The target is a YgjP-like metallopeptidase domain-containing protein from the Patescibacteria group, possibly a single domain of it.

Target sequence: MHQLSEYQKKITLDKQVINHVKKIIRPIILFKLEEFNRYYNFSYNRVSIRHQKSRWGSCSSDGNLNFNCKLLCVRDELINYVVVHELCHLKEMNHSKKFWALVAETIPHYKELRRELKNIGN

Starting binder sequence: QMTLREFEELREALRHGILGVQEEKSNGKSFEEALEIVRKRLEADGFSPDIIKKVEKILRKAHEEQ

Folding the sequences together gives this model.
């Protein structure tokens, strides 16, 4: 597999691509949510794919999960991390020690993945 | 329609396509040059012809409507 350049860390999506990207990434995110939630067994409501500049994902107090369509362009393990991050907010809304302990139950190396996502930017 | 495995293949191919065209254009290539480079990479990586065709169609449509 050809390795992508470090200079492509910031992901830019053309307006016309966004709709296709959402349609392709949505079933993948739904599958990952279901797989990880077999472990966590939390309840959530709506799942939405959005095009955002500031966040890879979010979880509302009502359990609505949002994911950035730019996740299509990151490697799979980073998608797993974001999915688990938002799932864990269903139980721990703050980034407390308890929150990170939940994340670590399925992604023990989450610190490296956080750093990688920060370096990619949004 | 598409299976999950086919969605995963399409996602990976499109990821390489979007980022690859962006990279090659930043290196001074025209869109058509960048697309040809990306197509050859996708072929060499073993993506199916149907998936490569879908990726090319998506990328070309986006370019034409800029």
């Amino acid at each position: 597999m050809h390795q992508l350049s470090e200079y492509q860390k910031k992901i830019t999506l053309d307006k016309q691509v966004i709709n296709h990207v959402k349609k392709i990434i949505r079933p993948i995110i739904l599958f990952k949510l279901e797989e990880f939630n077999r472990y966590y067994n939390f309840s959530y409501n709506r799942v939405s794919i959005r095009h955002q500049k500031s966040r890879w994902g979010s979880c509302s107090s009502d359990g609505n999960l949002n994911f950035n369509c730019k996740l299509l362009c990151v490697r799979d393990e980073l998608i797993n991390y974001v999915v688990v991050h938002e799932l864990c907010h269903l139980k721990e809304m703050n980034h407390s020690k308890k929150f990170w302990a939940l994340v670590a139950e399925t992604i023990p190396h989450y610190k490296e993945l956080r750093r990688e996502l920060k370096n990619i930017g949004n | 329609q598409m299976t999950l495995r086919e969605f995963e293949e399409l996602r990976e191919a499109l990821r390489h396509g979007i980022l690859g065209v962006q990279e090659e254009k930043s290196n001074g290539k025209s869109f058509e040059e960048a697309l040809e480079i990306v197509r050859k990479r996708l072929e060499a990586d073993g993506f199916s012809p149907d998936i490569i065709k879908k990726v090319e169609k998506i990328l070309r449509k986006a370019h034409e409507e800029q």

Every structure and binding effect described here was computed, and none was measured.

## Mutant 1: L19A

If I had to sum up the prediction for L19A in two words, they'd be "far worse". In the starting design, L19 on the binder's first helix rested against the target's L4 and C73. With alanine there, the binder could no longer be placed reliably on the target, so there were no new contacts to inspect. Alanine keeps only one of leucine's four side-chain carbons, and my inference was that a useful piece of hydrophobic contact had gone with the rest. The starting design remained the incumbent.

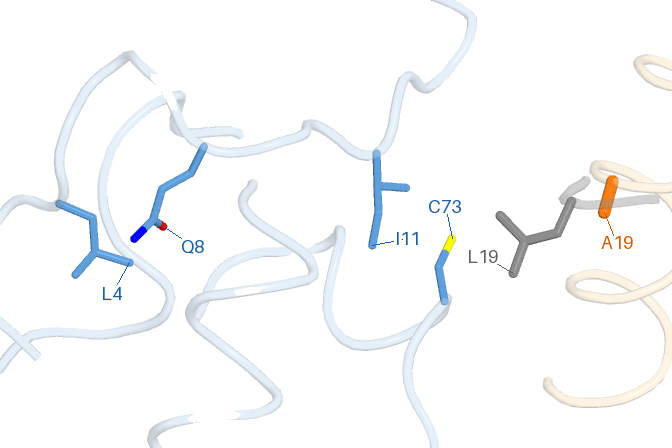
L19A is shown near the target's L4, Q8, I11 and C73, with the old side chain in gray, the new one in orange and target residues in blue. These views use one predicted model apiece and draw its polar contacts as dashes; some don't hold up in repeat predictions, and the text doesn't count them.

## Mutant 2: F7K, E8F, R15K

With F7K, E8F and R15K, predicted binding improved, and this mutant became the incumbent. All three mutations lay on the first helix. F7 had covered the target's I24, P27 and I28, whereas K7 touched only P27. Next door, E8 had met I28 alone, and F8 reached both I28 and F31, which put an aromatic ring in place of a charge against a greasy stretch of target helix. K15 kept the arginine's contacts with the target's L72 and C73, but gave up V74 and a hydrogen bond to the C73 backbone.

The binder's R11 also shifted, leaving the target's I25 and I79, picking up I24 and forming a salt bridge with D76. The ring at position 8 and the new salt bridge both looked helpful, but with three simultaneous changes I couldn't assign the gain to any one.

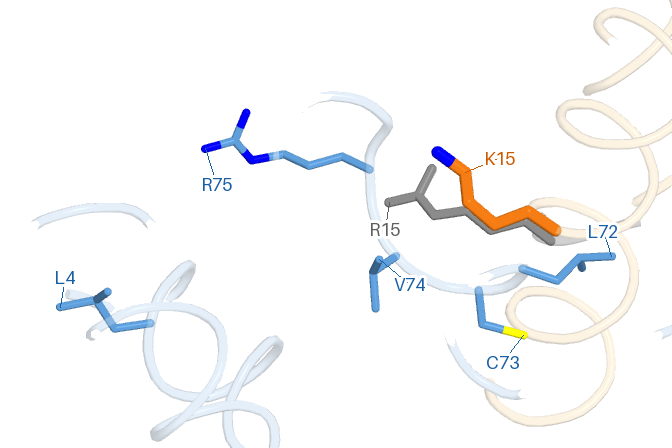
R15K is shown with the target's L4, L72, C73, V74 and R75.

## Mutant 3: K61D

If tested, K61D should come out ahead of the incumbent, and on that prediction it took over. K61, on the binder's third helix, had only grazed the target's H20, and D61 made no persistent contact with the target at all. The contacts therefore didn't explain the gain. The target is rich in lysine and arginine, so trading a positive charge for a negative one may have helped at longer range, but that was only a guess.

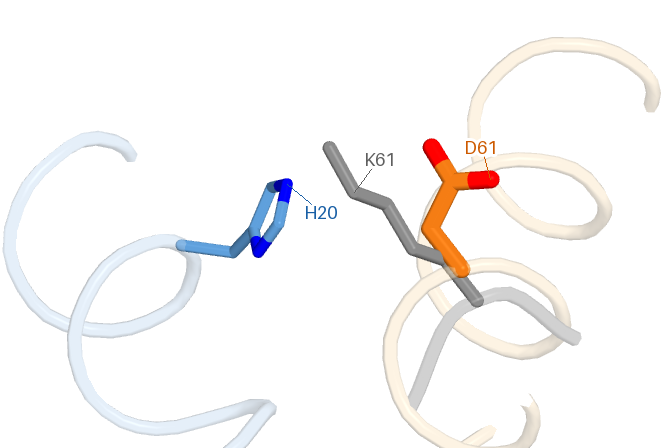
K61D is shown beside the target's H20.

## Mutant 4: F8M, K15R

In a word, the prediction for F8M with K15R was "worse", and the incumbent stayed. Methionine at position 8 held on to the target's F31 but lost I28. Arginine at 15 touched more than lysine had, adding V74 and R75 to L72 and C73 and recovering the hydrogen bond to the C73 backbone. Meanwhile the binder's R11 regained the target's I25 and lost a hydrogen bond to the L71 backbone.

I suspected that a flexible methionine covered the hydrophobic patch less well than a flat ring, though R15 also brought its charge close to the target's R75. Either could have contributed, and the extra contacts at position 15 were not enough to make this a better design.

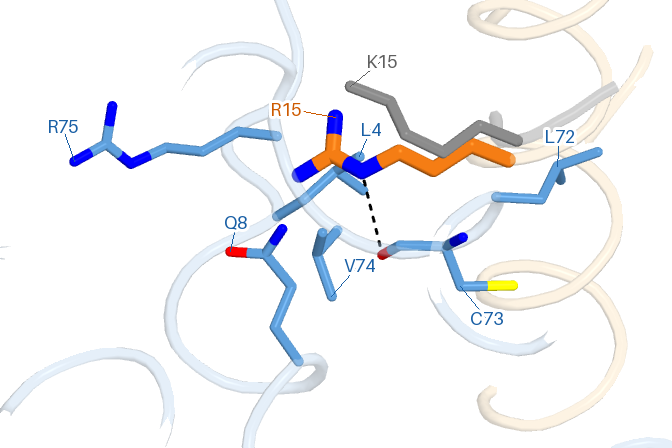
K15R is shown among the target's L4, Q8, L72, C73, V74 and R75.

## Mutant 5: F8V

With F8V alone, modelled binding weakened sharply, and the mutation was dropped. Where phenylalanine had spanned the target's I28 and F31, valine just brushed I28. The binder's R11, about a helical turn away, also lost its salt bridge to the target's D76. Valine is hydrophobic, but it is short, branched at the beta carbon and less comfortable in a helix. Together with the glutamate and methionine results, this suggested that position 8 needed enough nonpolar surface to cover both target residues, perhaps steadying R11 in the process.

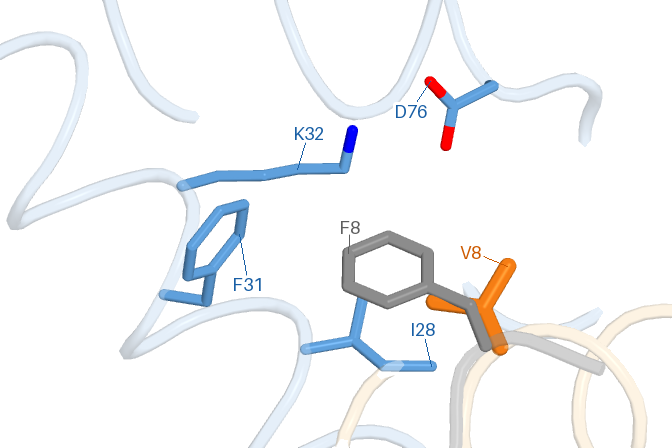
F8V is shown with the target's I28, F31, K32 and D76.

## Mutant 6: L4A, L19M

The L4A and L19M pair would be expected to fall far behind the incumbent in a test, and neither was kept. The binder's L4, near the start of the first helix, had leaned on the target's F31, while L19, farther along, had met C73. The mutant gave no dependable bound structure. Alanine was probably too short to reach F31, and methionine may have fitted C73 less snugly than branched leucine, but I couldn't separate the two effects.

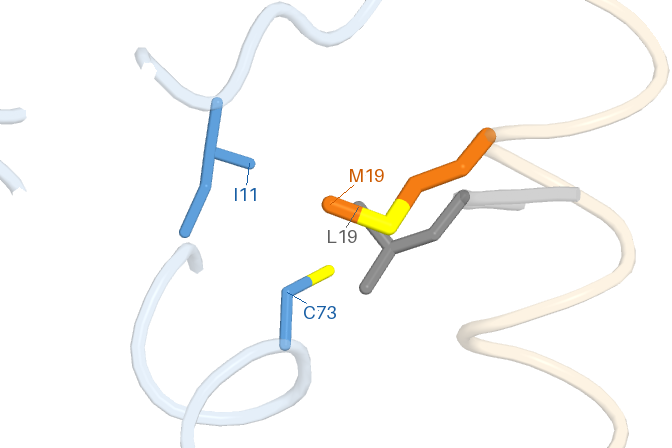
L19M is shown near the target's I11 and C73.

## Mutant 7: L4M, K15E, I58R

My summary of the prediction for L4M, K15E and I58R would be "much worse". In the incumbent, the binder's L4 touched the target's F31, K15 lay across L72 and C73, and I58 on the third helix sat against H20. No convincing complex emerged for the mutant. Leucine to methionine was chemically mild, whereas the other two mutations reversed one charge and introduced another at a nonpolar contact. That made them the likelier culprits, although this mutant alone couldn't settle it. The incumbent was unchanged.

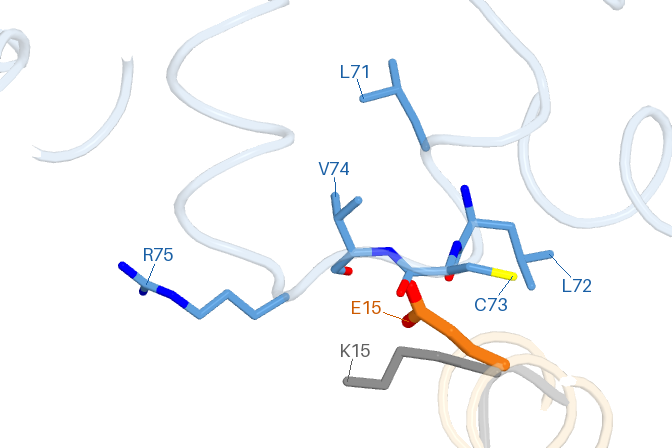
K15E is shown with the target's L71, L72, C73, V74 and R75, with the mutant laid onto the earlier design's pose.

## Mutant 8: L19K

With L19K, predicted binding fell steeply, so leucine stayed. The binder's L19 had been in contact with the target's C73, and with lysine the binding mode became uncertain. Lysine has the length that alanine lacked, but it is unbranched and ends in a charge that prefers water. Both single substitutions here had now fared badly, as had the mutant containing methionine. I inferred that this modest-looking contact depended on a compact hydrophobic side chain of about leucine's shape.

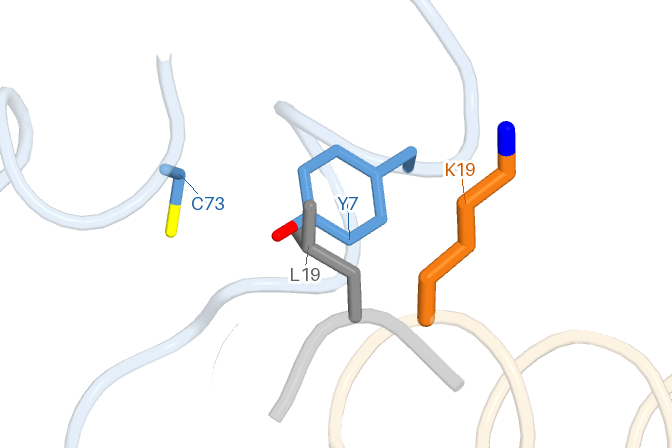
L19K is shown near the target's Y7 and C73.

## Mutant 9: L4M

On its own, L4M was predicted to finish ahead of the incumbent, and so replaced it. Methionine at the binder's position 4 lay against the target's F31, just as leucine had, so the contacts offered no clear explanation. A longer, more flexible side chain may have settled better against the ring, and sulfur often interacts favorably with aromatic groups. The result also made L4M an unlikely cause of the loss in mutant 7.

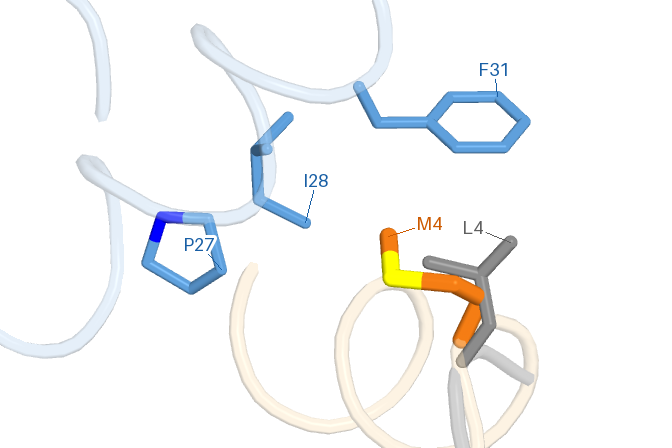
L4M is shown with the target's P27, I28 and F31.

## Mutant 10: L10F

If I had to give L10F one word, it would be "worse", going by the prediction. Both leucine and phenylalanine at this first-helix position touched the target's I24 and nothing else, so the larger ring found no new partner. Elsewhere, A62 on the binder's third helix lost contact with the target's V17. The extra bulk may have nudged the binder's helices out of their earlier fit without offering anything in return. The incumbent kept its leucine.

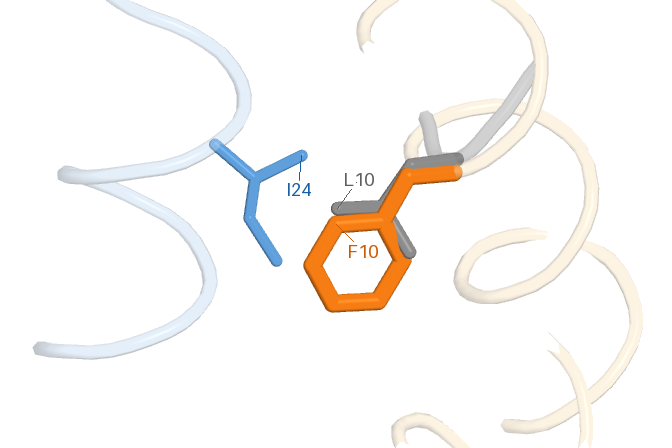
L10F is shown beside the target's I24.

## Mutant 11: I18W, I58N

With I18W and I58N, computed binding weakened greatly, and the incumbent stood. The binder's I18 had nestled among the target's L13, V17 and C73, while I58 had covered H20. The mutant had no trustworthy position on the target. Tryptophan's broad double ring may have been an awkward shape for the first site, and asparagine removed hydrophobic surface from the second. Position 58 had now turned polar in two poor mutants, but never in isolation.

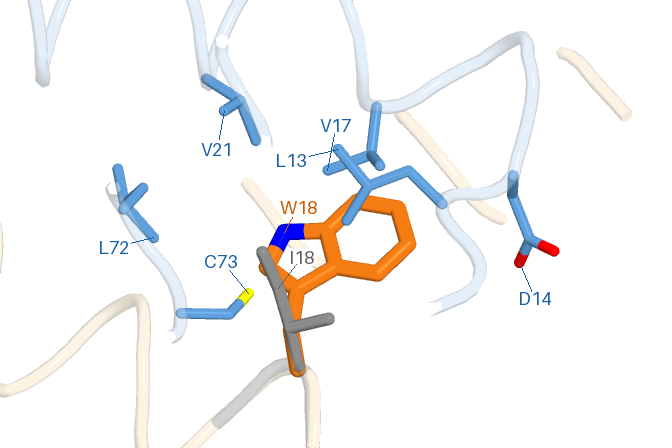
I18W is shown among the target's L13, D14, V17, V21, L72 and C73, with the mutant laid onto the earlier design's pose.

## Mutant 12: R11L, Q22T, A62G

If tested, R11L, Q22T and A62G together should trail the incumbent by a wide margin, and all were discarded. R11, in the middle of the first helix, had been doing two jobs. Its side chain lay against the target's I24, I28 and L72, while its guanidinium group hydrogen-bonded to the backbone of L71, L72 and V74 and paired with D76. Leucine kept the nonpolar contacts and added I25, but could supply none of the polar ones.

T22 lost the hydrogen bond that Q22 had made to the target's T12 backbone. G62 only skimmed the target's D14, Q16 and V17, where alanine had sat firmly on the latter two. The binder's I18 and L19 also came away from the target's C73. Losing the arginine's network seemed the heaviest cost, though it was one of several.

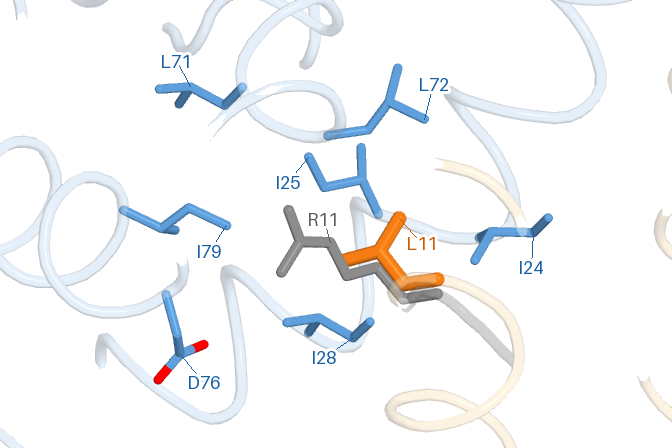
R11L is shown with the target's I24, I25, I28, L71, L72, D76 and I79.

## Mutant 13: R11Y, E23T, E65L

"Far worse" would sum up the forecast for R11Y, E23T and E65L, which left the incumbent in place. The binder's E23 had made only glancing contact with the target's K9, and E65, on the third helix, had rested on Q16. The mutant's placement was too uncertain to read. Tyrosine has a hydroxyl, but it can neither donate several hydrogen bonds at once nor form a salt bridge with the target's D76. As with leucine, I suspected the loss of arginine most, although two acidic residues had gone as well.

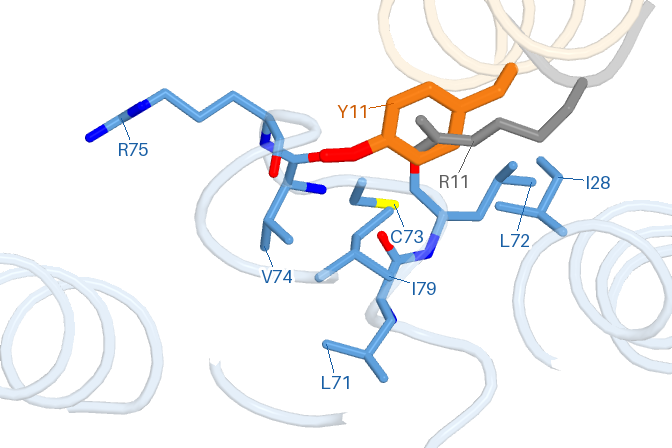
R11Y is shown with the target's I28, L71, L72, C73, V74, R75 and I79.

## Mutant 14: L14E, I18V

With L14E and I18V, binding was predicted to weaken severely, and neither mutation survived. These positions lay one turn apart on the first helix, with L14 against the target's L72 and I18 against L13, V17 and C73. The mutant did not settle into a credible complex. Glutamate would have pushed a charge into a largely hydrophobic area, and valine would have left less side chain to fill the adjoining space. The charge seemed the harsher change, but the two weren't tried separately.

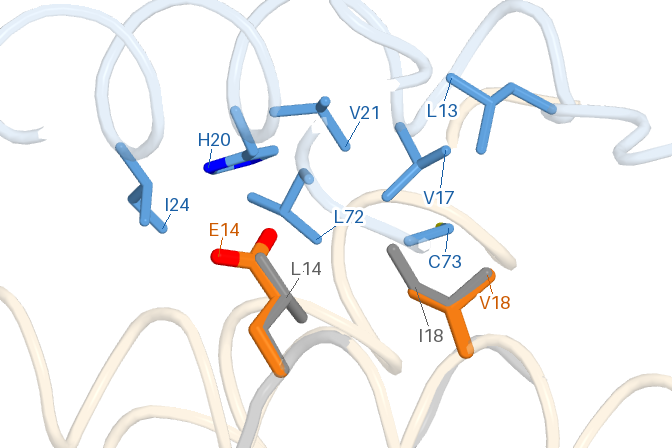
L14E and I18V are shown among the target's L13, V17, H20, V21, I24, L72 and C73, with the mutant laid onto the earlier design's pose.

## Mutant 15: K15E

Tested alone, K15E would be expected to land far behind the incumbent, so lysine was retained. The binder's K15 had stretched across the target's L72 and C73, and with glutamate no reliable binding mode remained. The target's helix ends here, exposing backbone carbonyls that tend to welcome a positive charge and repel a negative one. That would fit both lysine and arginine being workable, as would their longer aliphatic stems. This mutation could have been enough by itself to sink mutant 7, which left the effect of I58R unresolved.

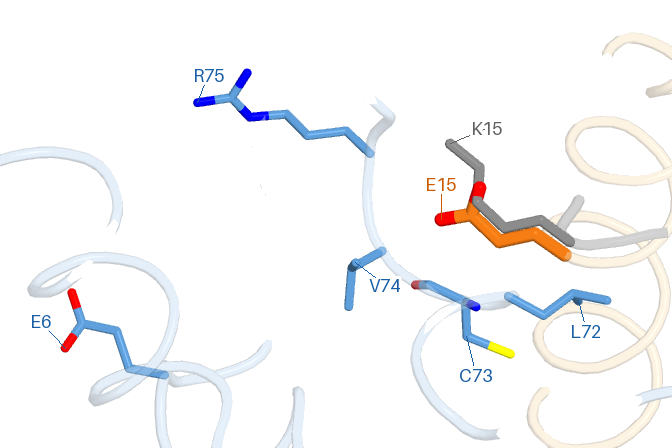
K15E is shown with the target's E6, L72, C73, V74 and R75.

## Mutant 16: L14F, I18Y

The one-word prediction for L14F with I18Y was "better", and this mutant became the incumbent. L14 had touched only the target's L72, whereas F14 reached V17, V21 and I24 as well, bridging two target helices. Y18 kept L13 and V17 and let go of C73, but it added contact with the target's loop residue D14, hydrogen-bonding to both its backbone and its side chain. Farther away, the binder's M4 gained the target's P27 and I28, Q66 gained Q16, and A62 lost V17.

My reading was that phenylalanine filled hydrophobic space that leucine had left open, while tyrosine combined a ring with a well-placed hydroxyl, something isoleucine, valine and tryptophan all lack. The credit belonged to the pair, since neither was tried alone.

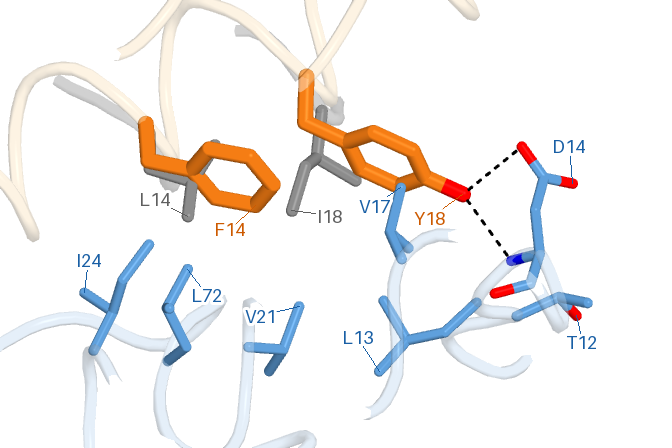
L14F and I18Y are shown with the target's T12, L13, D14, V17, V21, I24 and L72.

## Mutant 17: K7R

With K7R, predicted binding held about steady, and the incumbent stayed. Arginine touched the target's P27 just as lysine had, although the binder's M4 lost its own contact with that proline. The guanidinium group found no hydrogen-bonding partner on the target, so the two long, basic side chains seemed roughly interchangeable here.

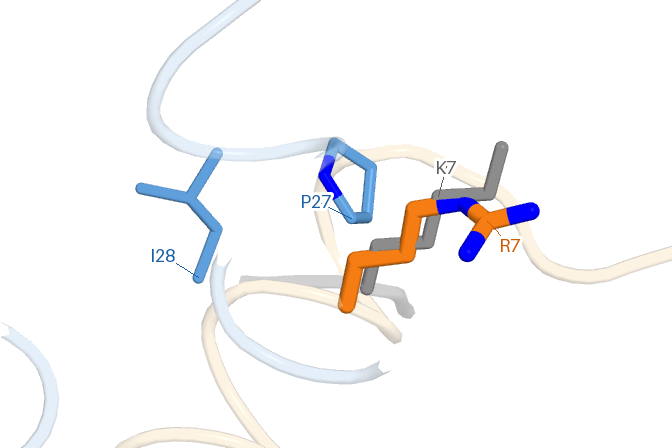
K7R is shown beside the target's P27 and I28.

## The final design

The best design overall was mutant 16, carrying L4M, F7K, E8F, L14F, R15K, I18Y and K61D. It was predicted to bind far better than the starting design, with a confidently modelled interface.

Final binder sequence: QMTMREKFELREAFKHGYLGVQEEKSNGKSFEEALEIVRKRLEADGFSPDIIKKVEKILRDAHEEQ

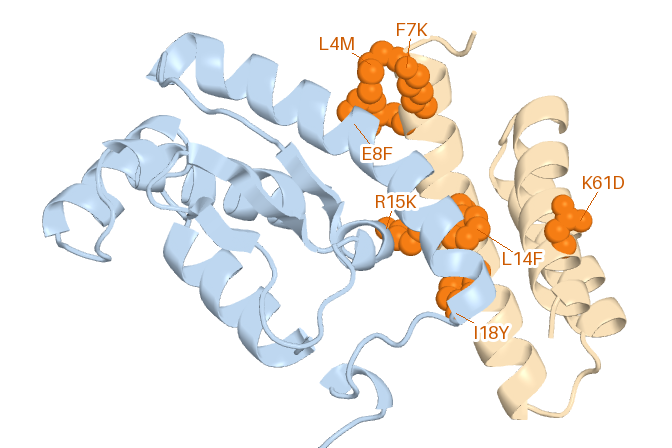
The whole final complex is shown with the target in pale blue, the binder in pale orange and the side chains that differ from the start as orange spheres.

## What this target wants

The predictions favored a binder whose first helix laid hydrophobic side chains along the target's V17, V21, I24, I28, F31, L72 and C73. That meant methionine at binder position 4 and phenylalanine at 8 against F31 and I28, leucine at 10 against I24, and leucine at 19 against C73. Phenylalanine at 14 and tyrosine at 18 were favored as a pair, one filling the hydrophobic center and the other hydrogen-bonding to the target's D14.

The favored polar anchor was arginine at 11, engaging the target's D76 and the backbone of L71, L72 and V74, with lysine at 15 alongside. Position 7 accepted lysine or arginine. The third helix added lighter contacts with the target's H20 and Q16, and aspartate was preferred to lysine at 61 for reasons the contacts didn't reveal.

The clearest things to avoid, according to the predictions, were valine at 8, phenylalanine at 10, glutamate at 15, and alanine or lysine at 19. Replacing R11, shrinking position 4, or putting polar residues at 14 or 58 also looked risky, though those changes were only seen alongside others.